# Shaping a minibinder against an elongation factor G domain

The starting design is a helical minibinder of 92 residues that lays its first and third helices against an elongation factor EFG domain-containing protein from an Actinomycetes bacterium.

Target sequence: MAFKIAASMAFKKGVADASPIILEPIMELEISVPEEYMGDIIGDINSKRGKIISISAEKNNQLIKASVPQSETFNYAVDLKSMTQGRGIFRQKFSHYDELPHNLAEIIIEERKKQQDAE

Starting binder: GREEEEEELQRLIIDYLNRFGRYKRYFDKRGNEDKLLAIREEMLRELKKRRAEGLSRLPFRIVRSFARSQEKFFPKDQRRELRRVVRELERR

Here is the predicted structure of the unmutated complex.
Amino acid sequence: MAFKIAASMAFKKGVADASPIILEPIMELEISVPEEYMGDIIGDINSKRGKIISISAEKNNQLIKASVPQSETFNYAVDLKSMTQGRGIFRQKFSHYDELPHNLAEIIIEERKKQQDAE
Amino acid sequence: GREEEEEELQRLIIDYLNRFGRYKRYFDKRGNEDKLLAIREEMLRELKKRRAEGLSRLPFRIVRSFARSQEKFFPKDQRRELRRVVRELERR
């Protein structure tokens, strides 16, 4: 009993004392939409913790390049079609890792502690 | 030249859109409202200045589309002024 508890507490203390840095993957999105939907796309990217990189004209559409955390992109195909009446298309690729915001990192660290306690 | 001025304006507009989005996510009537107001005033001032220079319509159309979709974060007087600026460019 005592040895099992002590080992768990020592590991949890070691993680907390190290104050781990959590990284999240950032995706580059290339989004092609008719002009009338640009405001909705920009607003949606902003709400997803994204950053607009560039906007350029295409023949009949606008091309928006943005970086967006991967965690916000899992439903993007559905979201884009809904916002653009089916007319938007996109491509995505991995770009880089960024440090996860502190408040979100704290949640993940606390969840790991709870999982370790439940063993 | 004029092409360089248009690229600079678009870069400035993109910068304002990203700054606006950052503060909008944490919008609070007391703290973030002042910063959102300042960003909106900077953007409108630049659009009015550049309108007189006869620049292309793309940067203005971007801001018009954004203001229309984000209507509750743009006071009516700012939306009216922005629509007036864009309408005058569309007549050209």

From binder helix 1, Gln10, Ile14 and Asn18 meet the target strand running from Lys51 to Ile55, while Leu17 touches target Ile42 and Arg25 touches target Arg49. From helix 3, Arg61 and Arg64 form salt bridges with target Glu35, Ile62 rests against target Ile55, and Ser65, Phe66 and Ser69 gather around Gly39 in a target helix.

All structures and binding changes here come from computational prediction, not measurement. Each mutant is built on, and compared with, the best design so far, called the current lead.

## The target's strand and neighbouring helix

Problem: What does Asn18Leu do in binder helix 1?

Solution: It is predicted to be very harmful. Asn18 lies against target Lys51 and Ile52 and hydrogen-bonds to the Ile52 backbone. Leucine is similar in size but its side chain cannot make that bond, which may be why the mutant has no reliable placement on the target.

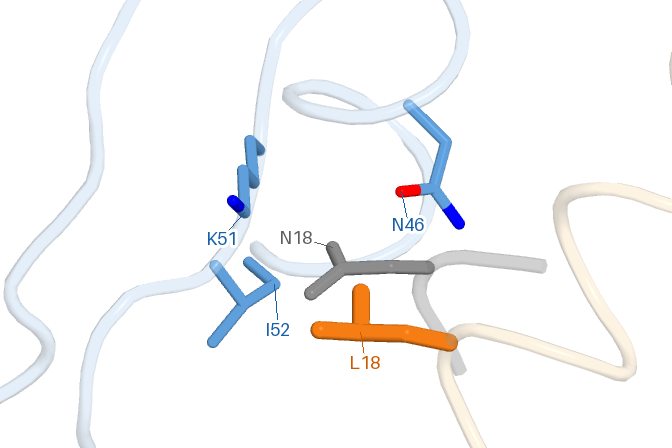
Asn18Leu is overlaid on the earlier pose near target Asn46, Lys51 and Ile52, with the old side chain gray, the new one orange and target residues blue. Here and below, any dashes link polar atoms that lie close in one sampled model; a bond that most other predictions lack is treated as absent in the text.

Problem: How does Phe66Arg fare in helix 3?

Solution: This mutation is predicted to be strongly harmful. The phenylalanine ring covers target Gly39 and Ile42, a nonpolar patch that probably offers little compensation for burying a charge. With arginine, the binding arrangement becomes uncertain.

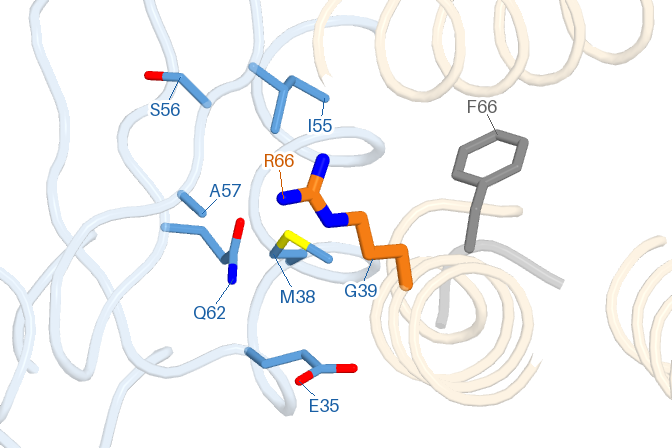
Phe66Arg is overlaid on the earlier pose, with target residues including Glu35, Met38, Gly39 and Ile55.

Problem: What follows from Ile62Ser, one turn earlier?

Solution: The prediction is a very harmful change. Ile62 makes a hydrophobic contact with target Ile55, which small, polar serine presumably cannot replace. No dependable complex emerges, and the starting design remains the lead.

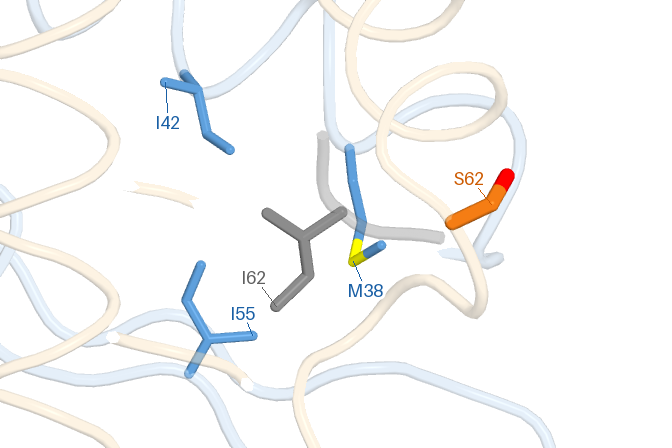
Ile62Ser is overlaid on the earlier pose beside target Met38, Ile42 and Ile55.

## The flanks of the interface

Problem: What is the effect of Arg25Thr, late in helix 1?

Solution: It is predicted to be harmless, with no gain, so arginine stays. Arg25 leans against Arg49 in a target loop, whereas the shorter threonine only grazes target Asn46. The loop contact seems dispensable in this design.

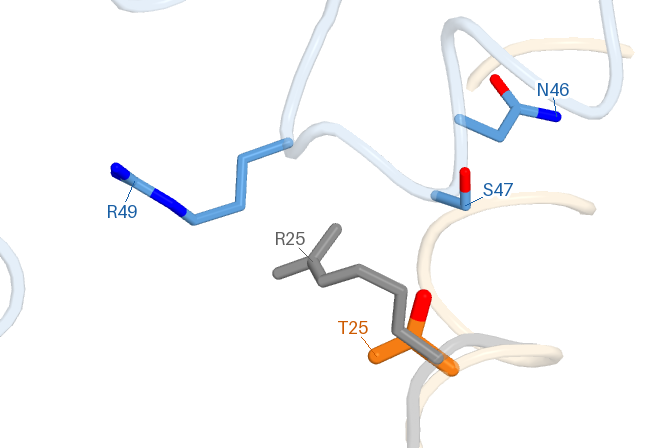
Arg25Thr appears with target Asn46, Ser47 and Arg49.

Problem: What happens with Arg57Lys and Leu58Tyr together, at the start of helix 3?

Solution: The pair is predicted to be helpful, and both mutations enter the current lead. Binder position 57 has no lasting target contact with either side chain. Leu58 only brushes target Ala57 and Gln62, but Tyr58 settles against target Ser56, Ala57 and Gln62, hydrogen-bonding to Gln62 and to the Ser56 and Ala57 backbone. A broad ring with a polar hydroxyl suits such an exposed strand. Tyrosine is the likelier source of the gain, though neither mutation is tested alone.

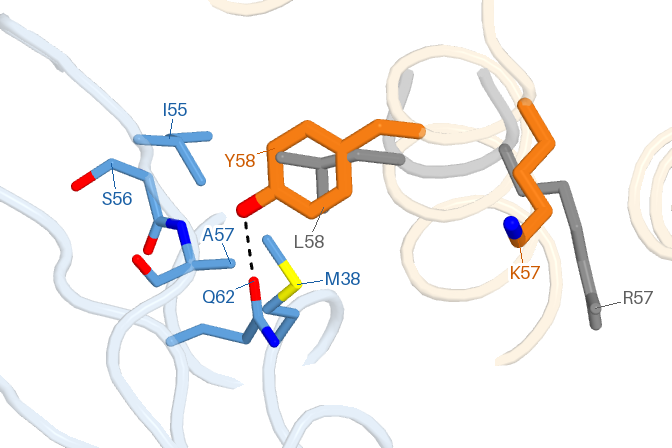
Leu58Tyr and Arg57Lys appear with target Met38, Ile55, Ser56, Ala57 and Gln62.

Problem: How does the design respond to Phe60Leu in helix 3?

Solution: The change is predicted to be neutral and is not kept. Neither side chain steadily touches the target, yet the binder shifts. Among other changes, Tyr58 loses hold of target Gln62 while Ile14 reaches target Ile53 and Ser65 reaches target Met38. The gains and losses may cancel.

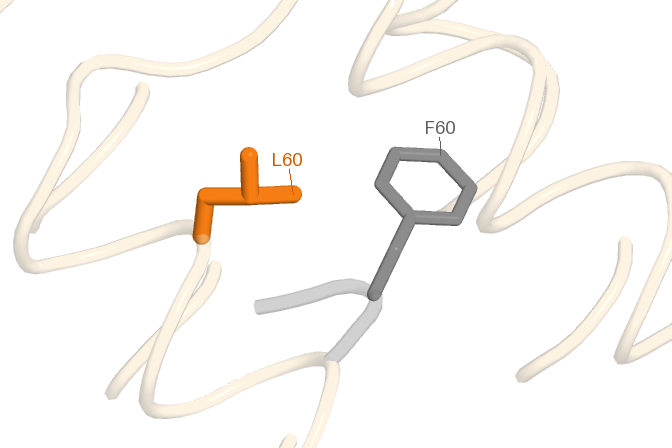
Phe60Leu is shown with the old binder overlaid on the new pose and no target residue close enough to draw.

## Along the target strand

Problem: What comes of combining Ile14Phe in helix 1 with Tyr58Ile in helix 3?

Solution: Together they are predicted to be very harmful. In the lead, Ile14 fits against target Ile52 and Ser54, and Tyr58 bonds farther along that strand. The mutant cannot be placed with confidence. Phenylalanine may crowd the strand, and isoleucine lacks tyrosine's ring and hydroxyl, but their effects cannot be separated.

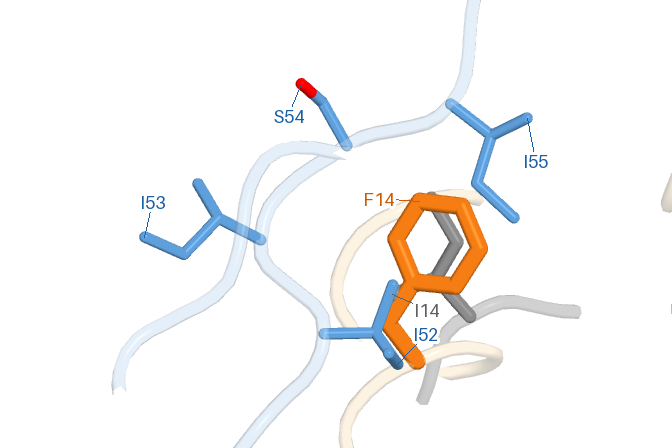
Ile14Phe appears with target Ile52, Ile53, Ser54 and Ile55.

Problem: What does Asn18Gln do in helix 1?

Solution: It is predicted to be strongly harmful. Glutamine still touches target Lys51 and Ile52 but loses the hydrogen bond to the Ile52 backbone. Binder Arg25 also comes close to the like charge of target Arg49. Taken with the leucine mutant, this suggests that the position needs an amide at just the reach of asparagine.

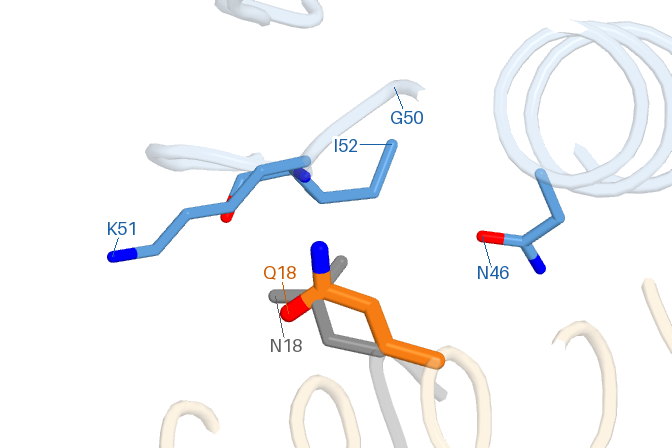
Asn18Gln appears with target Asn46, Gly50, Lys51 and Ile52.

Problem: How does Gln10Val fare, earlier in the same helix?

Solution: Valine is predicted to be helpful and joins the current lead. Gln10 hydrogen-bonds to the backbone of target Ile55, a residue that Val10 only skims, so the local contacts do not explain the gain. The binder does shift: Ile14 meets target Ile53, and Arg61 gains hydrogen bonds with target Glu58 and Gln62, while Arg25 and Tyr58 give up some contact. The new seating may fit better overall.

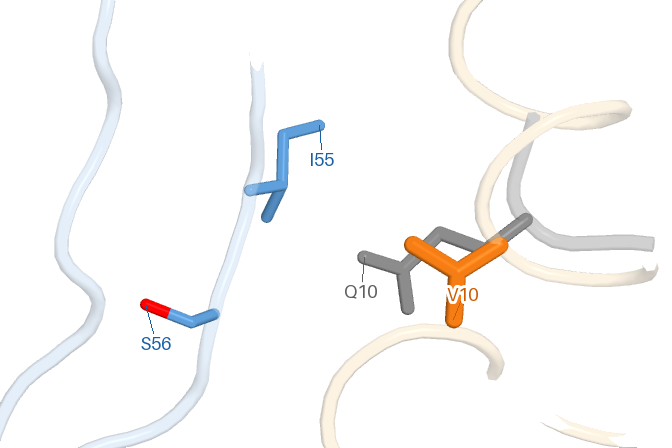
Gln10Val appears with target Ile55 and Ser56.

## Helix 3 and the surrounding scaffold

Problem: What is the effect of Arg61Leu in helix 3?

Solution: This mutation is predicted to be helpful and is carried forward. Leucine keeps a contact with target Glu35 but gives up arginine's salt bridge to it, along with the hydrogen bonds to target Glu58 and Gln62. As the binder moves, some other contacts go, but Tyr58 gains contact with target Ile55 and a bond to the target's Ser56 backbone, and Arg25 returns to target Arg49. A shorter side chain may let Tyr58 sit more snugly.

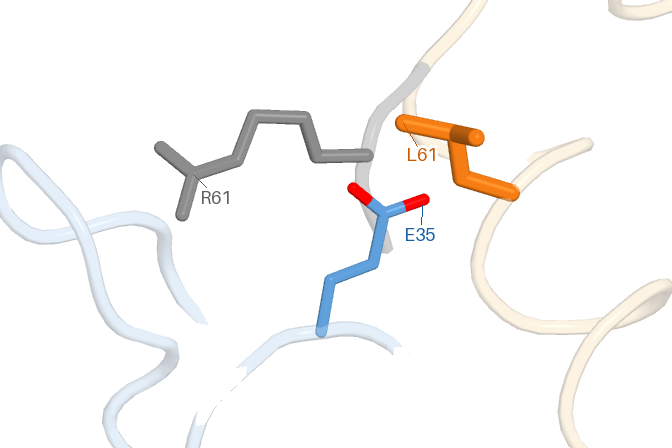
Arg61Leu is shown beside target Glu35, with the old binder overlaid on the new pose.

Problem: What follows from Val63Ala in the same helix?

Solution: Alanine is predicted to be very harmful. Neither residue has a steady target contact, but the binder shifts and Arg25 loses its hold on target Asn46 and Arg49. Valine may support the packing between the binder's own helices, so that trimming it disturbs the interface indirectly.

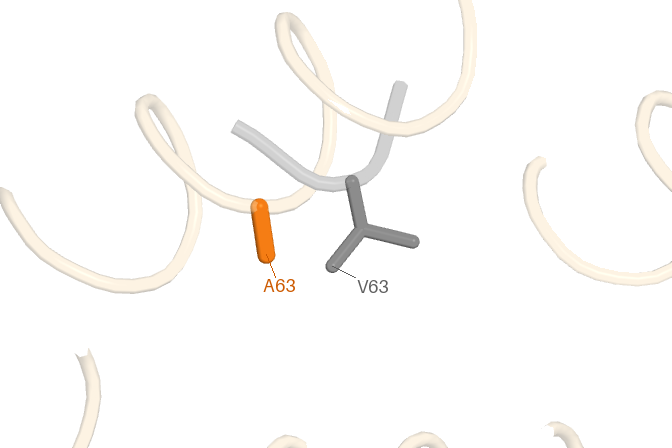
Val63Ala is shown with the old binder overlaid on the new pose and no target residue in range.

Problem: How does Phe66Trp fare in helix 3?

Solution: It is predicted to be harmful, so phenylalanine stays. Both rings rest on target Ile42, but in the mutant binder Ser69 loses its hydrogen bond to target Asp40. Tryptophan preserves a hydrophobic contact, yet its bulk may unsettle the close approach of the helices.

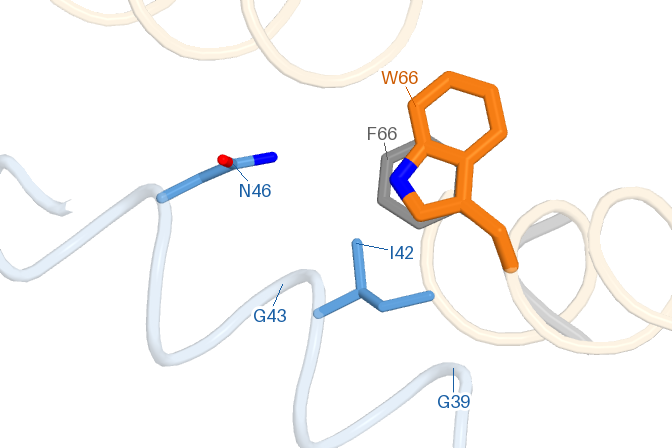
Phe66Trp appears with target Gly39, Ile42, Gly43 and Asn46.

Problem: What does Lys29Arg do near the end of helix 1?

Solution: The swap is predicted to be harmless and is not adopted. Lysine makes only glancing contact with target Asn103, and arginine keeps the charge without finding a steady partner. Little seems to depend on that contact.

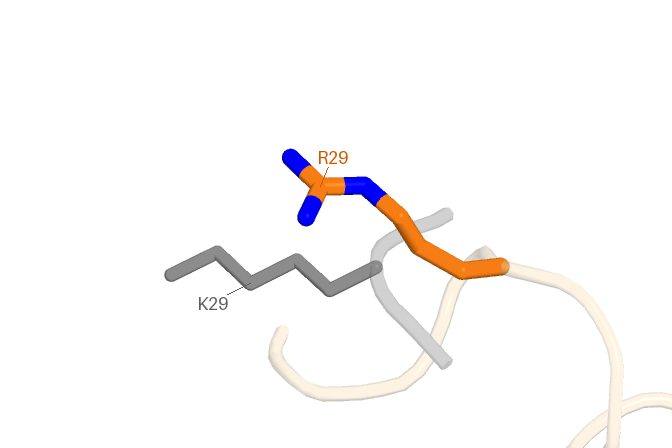
Lys29Arg is shown with the old binder overlaid on the new pose and no target residue near enough to draw.

Problem: What happens with Ser65His in helix 3?

Solution: A very harmful effect is predicted. Ser65 tucks against target Met38 and hydrogen-bonds to the backbone of target Gly39. With histidine, no trustworthy pose is found. Its ring may be hard to accommodate as this lead sits on the target.

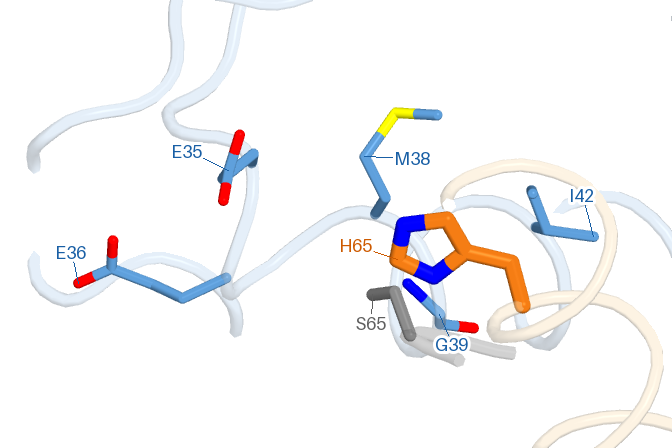
Ser65His appears with target Glu35, Glu36, Met38, Gly39 and Ile42.

Problem: What is the effect of Lys35Glu in binder helix 2?

Solution: Reversing this charge is predicted to be strongly harmful. Neither side chain steadily contacts the target, but the binder moves. Tyr58 loses contacts with target Ile55 and Ser56, while others appear, including a salt bridge from binder Arg68 to target Glu35. Altered electrostatics within the binder could be responsible, though the contacts do not establish a cause.

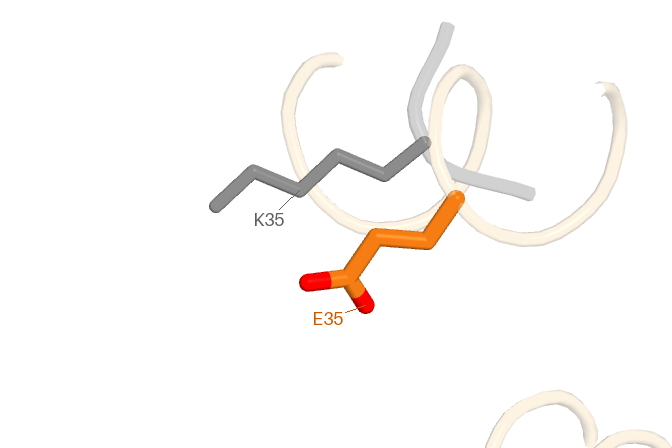
Lys35Glu is shown with the old binder overlaid on the new pose and no target residue in range.

## Around the target helix and loop

Problem: How does Arg19Lys fare in helix 1?

Solution: It is predicted to be harmless, and the lead is unchanged. Although next to binder Asn18, this position makes no persistent target contact with either residue, and both are flexible and positive.

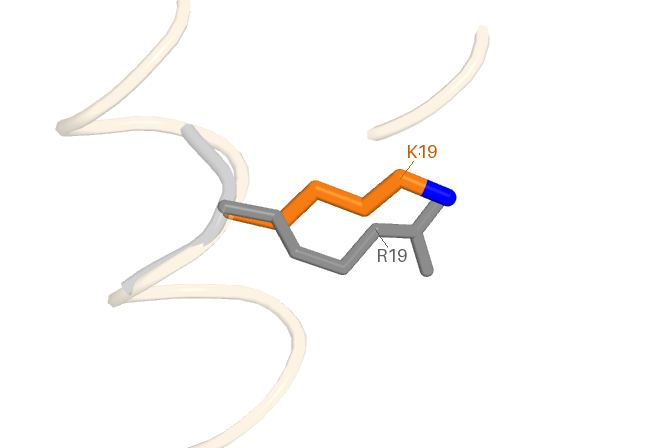
Arg19Lys is shown with no target residue close enough to draw.

Problem: What comes of pairing Leu17Ile in helix 1 with Ser65His in helix 3?

Solution: The combination is predicted to be harmless, though it does not replace the lead. Ile17 keeps its backbone hydrogen bond to target Asn46 but loses leucine's contact with target Ile42. His65 touches target Glu35 and Met38 and bonds to Glu35 instead of Gly39, while binder Ser69 lets go of target Asp40. Since Ser65His alone is predicted to be very harmful in the same lead, Leu17Ile appears to compensate, perhaps by easing the fit against the target helix.

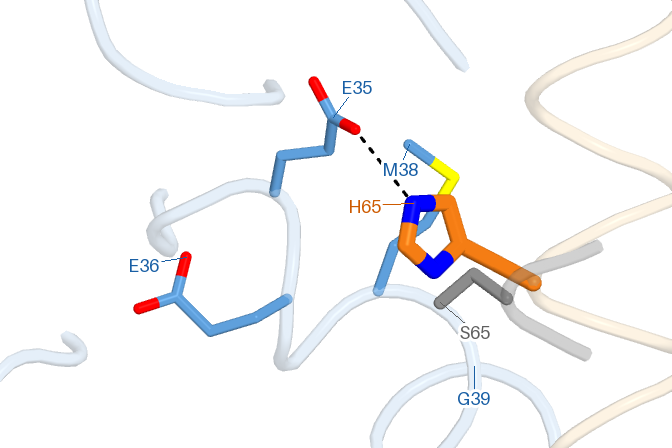
Ser65His appears with target Glu35, Glu36, Met38 and Gly39.

Problem: What happens when Arg25Leu in helix 1 accompanies Phe66Trp in helix 3?

Solution: This pair is predicted to be harmful. Leu25 lies against target Ser47 and Arg49 but lacks arginine's hydrogen bond to the target's Asn46 backbone, while Trp66 keeps the contact with target Ile42. Phe66Trp alone gives a similar setback, so it may account for this one, and leucine brings no evident rescue.

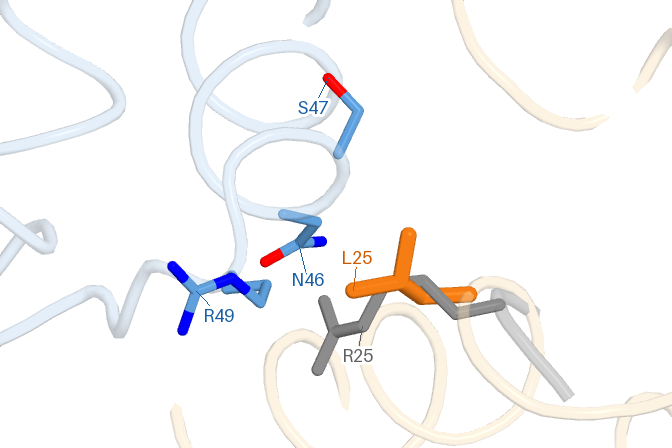
Arg25Leu appears with target Asn46, Ser47 and Arg49.

Problem: What does Arg64Gln do in helix 3?

Solution: Glutamine is predicted to be harmless and is not retained. The salt bridge to target Glu35 disappears, as does the contact between binder Tyr58 and target Ile55. Salt bridges exposed to water often contribute little, which may be the case here.

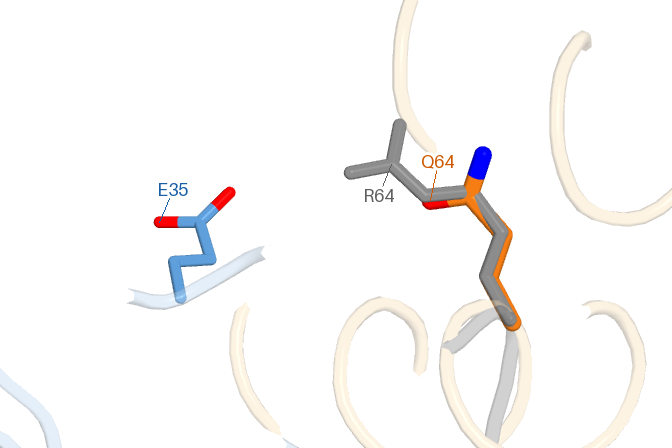
Arg64Gln appears with target Glu35.

## The whole interface

The best design carries Gln10Val, Arg57Lys, Leu58Tyr and Arg61Leu, and is predicted to bind far better than the start, with a confidently modelled interface.

Final binder: GREEEEEELVRLIIDYLNRFGRYKRYFDKRGNEDKLLAIREEMLRELKKRRAEGLSKYPFLIVRSFARSQEKFFPKDQRRELRRVVRELERR

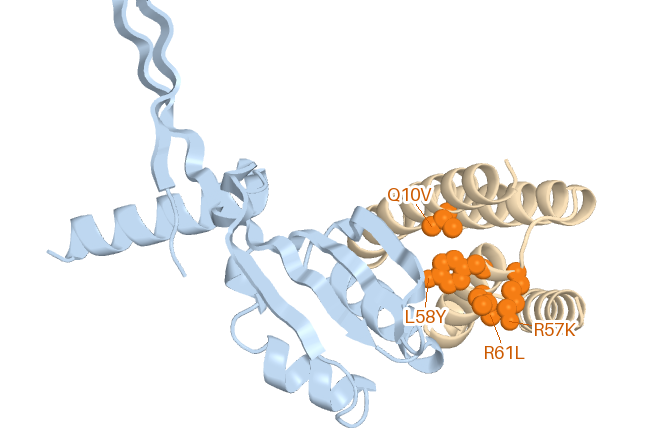
The final complex shows the target in pale blue and the binder in pale orange, with side chains that differ from the start as orange spheres.

The predictions favor a binder that hydrogen-bonds to the backbone at both ends of the target strand, through Asn18 at target Ile52 and Tyr58 at target Ser56 and Ala57. Between them, they favor hydrophobic side chains: binder Ile14, Leu17, Ile62 and Phe66 cover target Met38, Ile42, Ile52 and Ile55. Small, polar Ser65 and Ser69 suit the close approach to target Gly39. Valine at binder position 10 and leucine at 61 are preferred to the longer polar originals, while the Arg64 salt bridge appears optional.

The predictions argue against lengthening Asn18 or removing its amide, placing a small polar residue at binder position 62, or putting a charge or a larger ring at 66. Histidine at 65 is tolerated only alongside Ile17 among these mutants. They also favor keeping binder Val63 and Lys35, which seem to support the interface without steadily touching the target.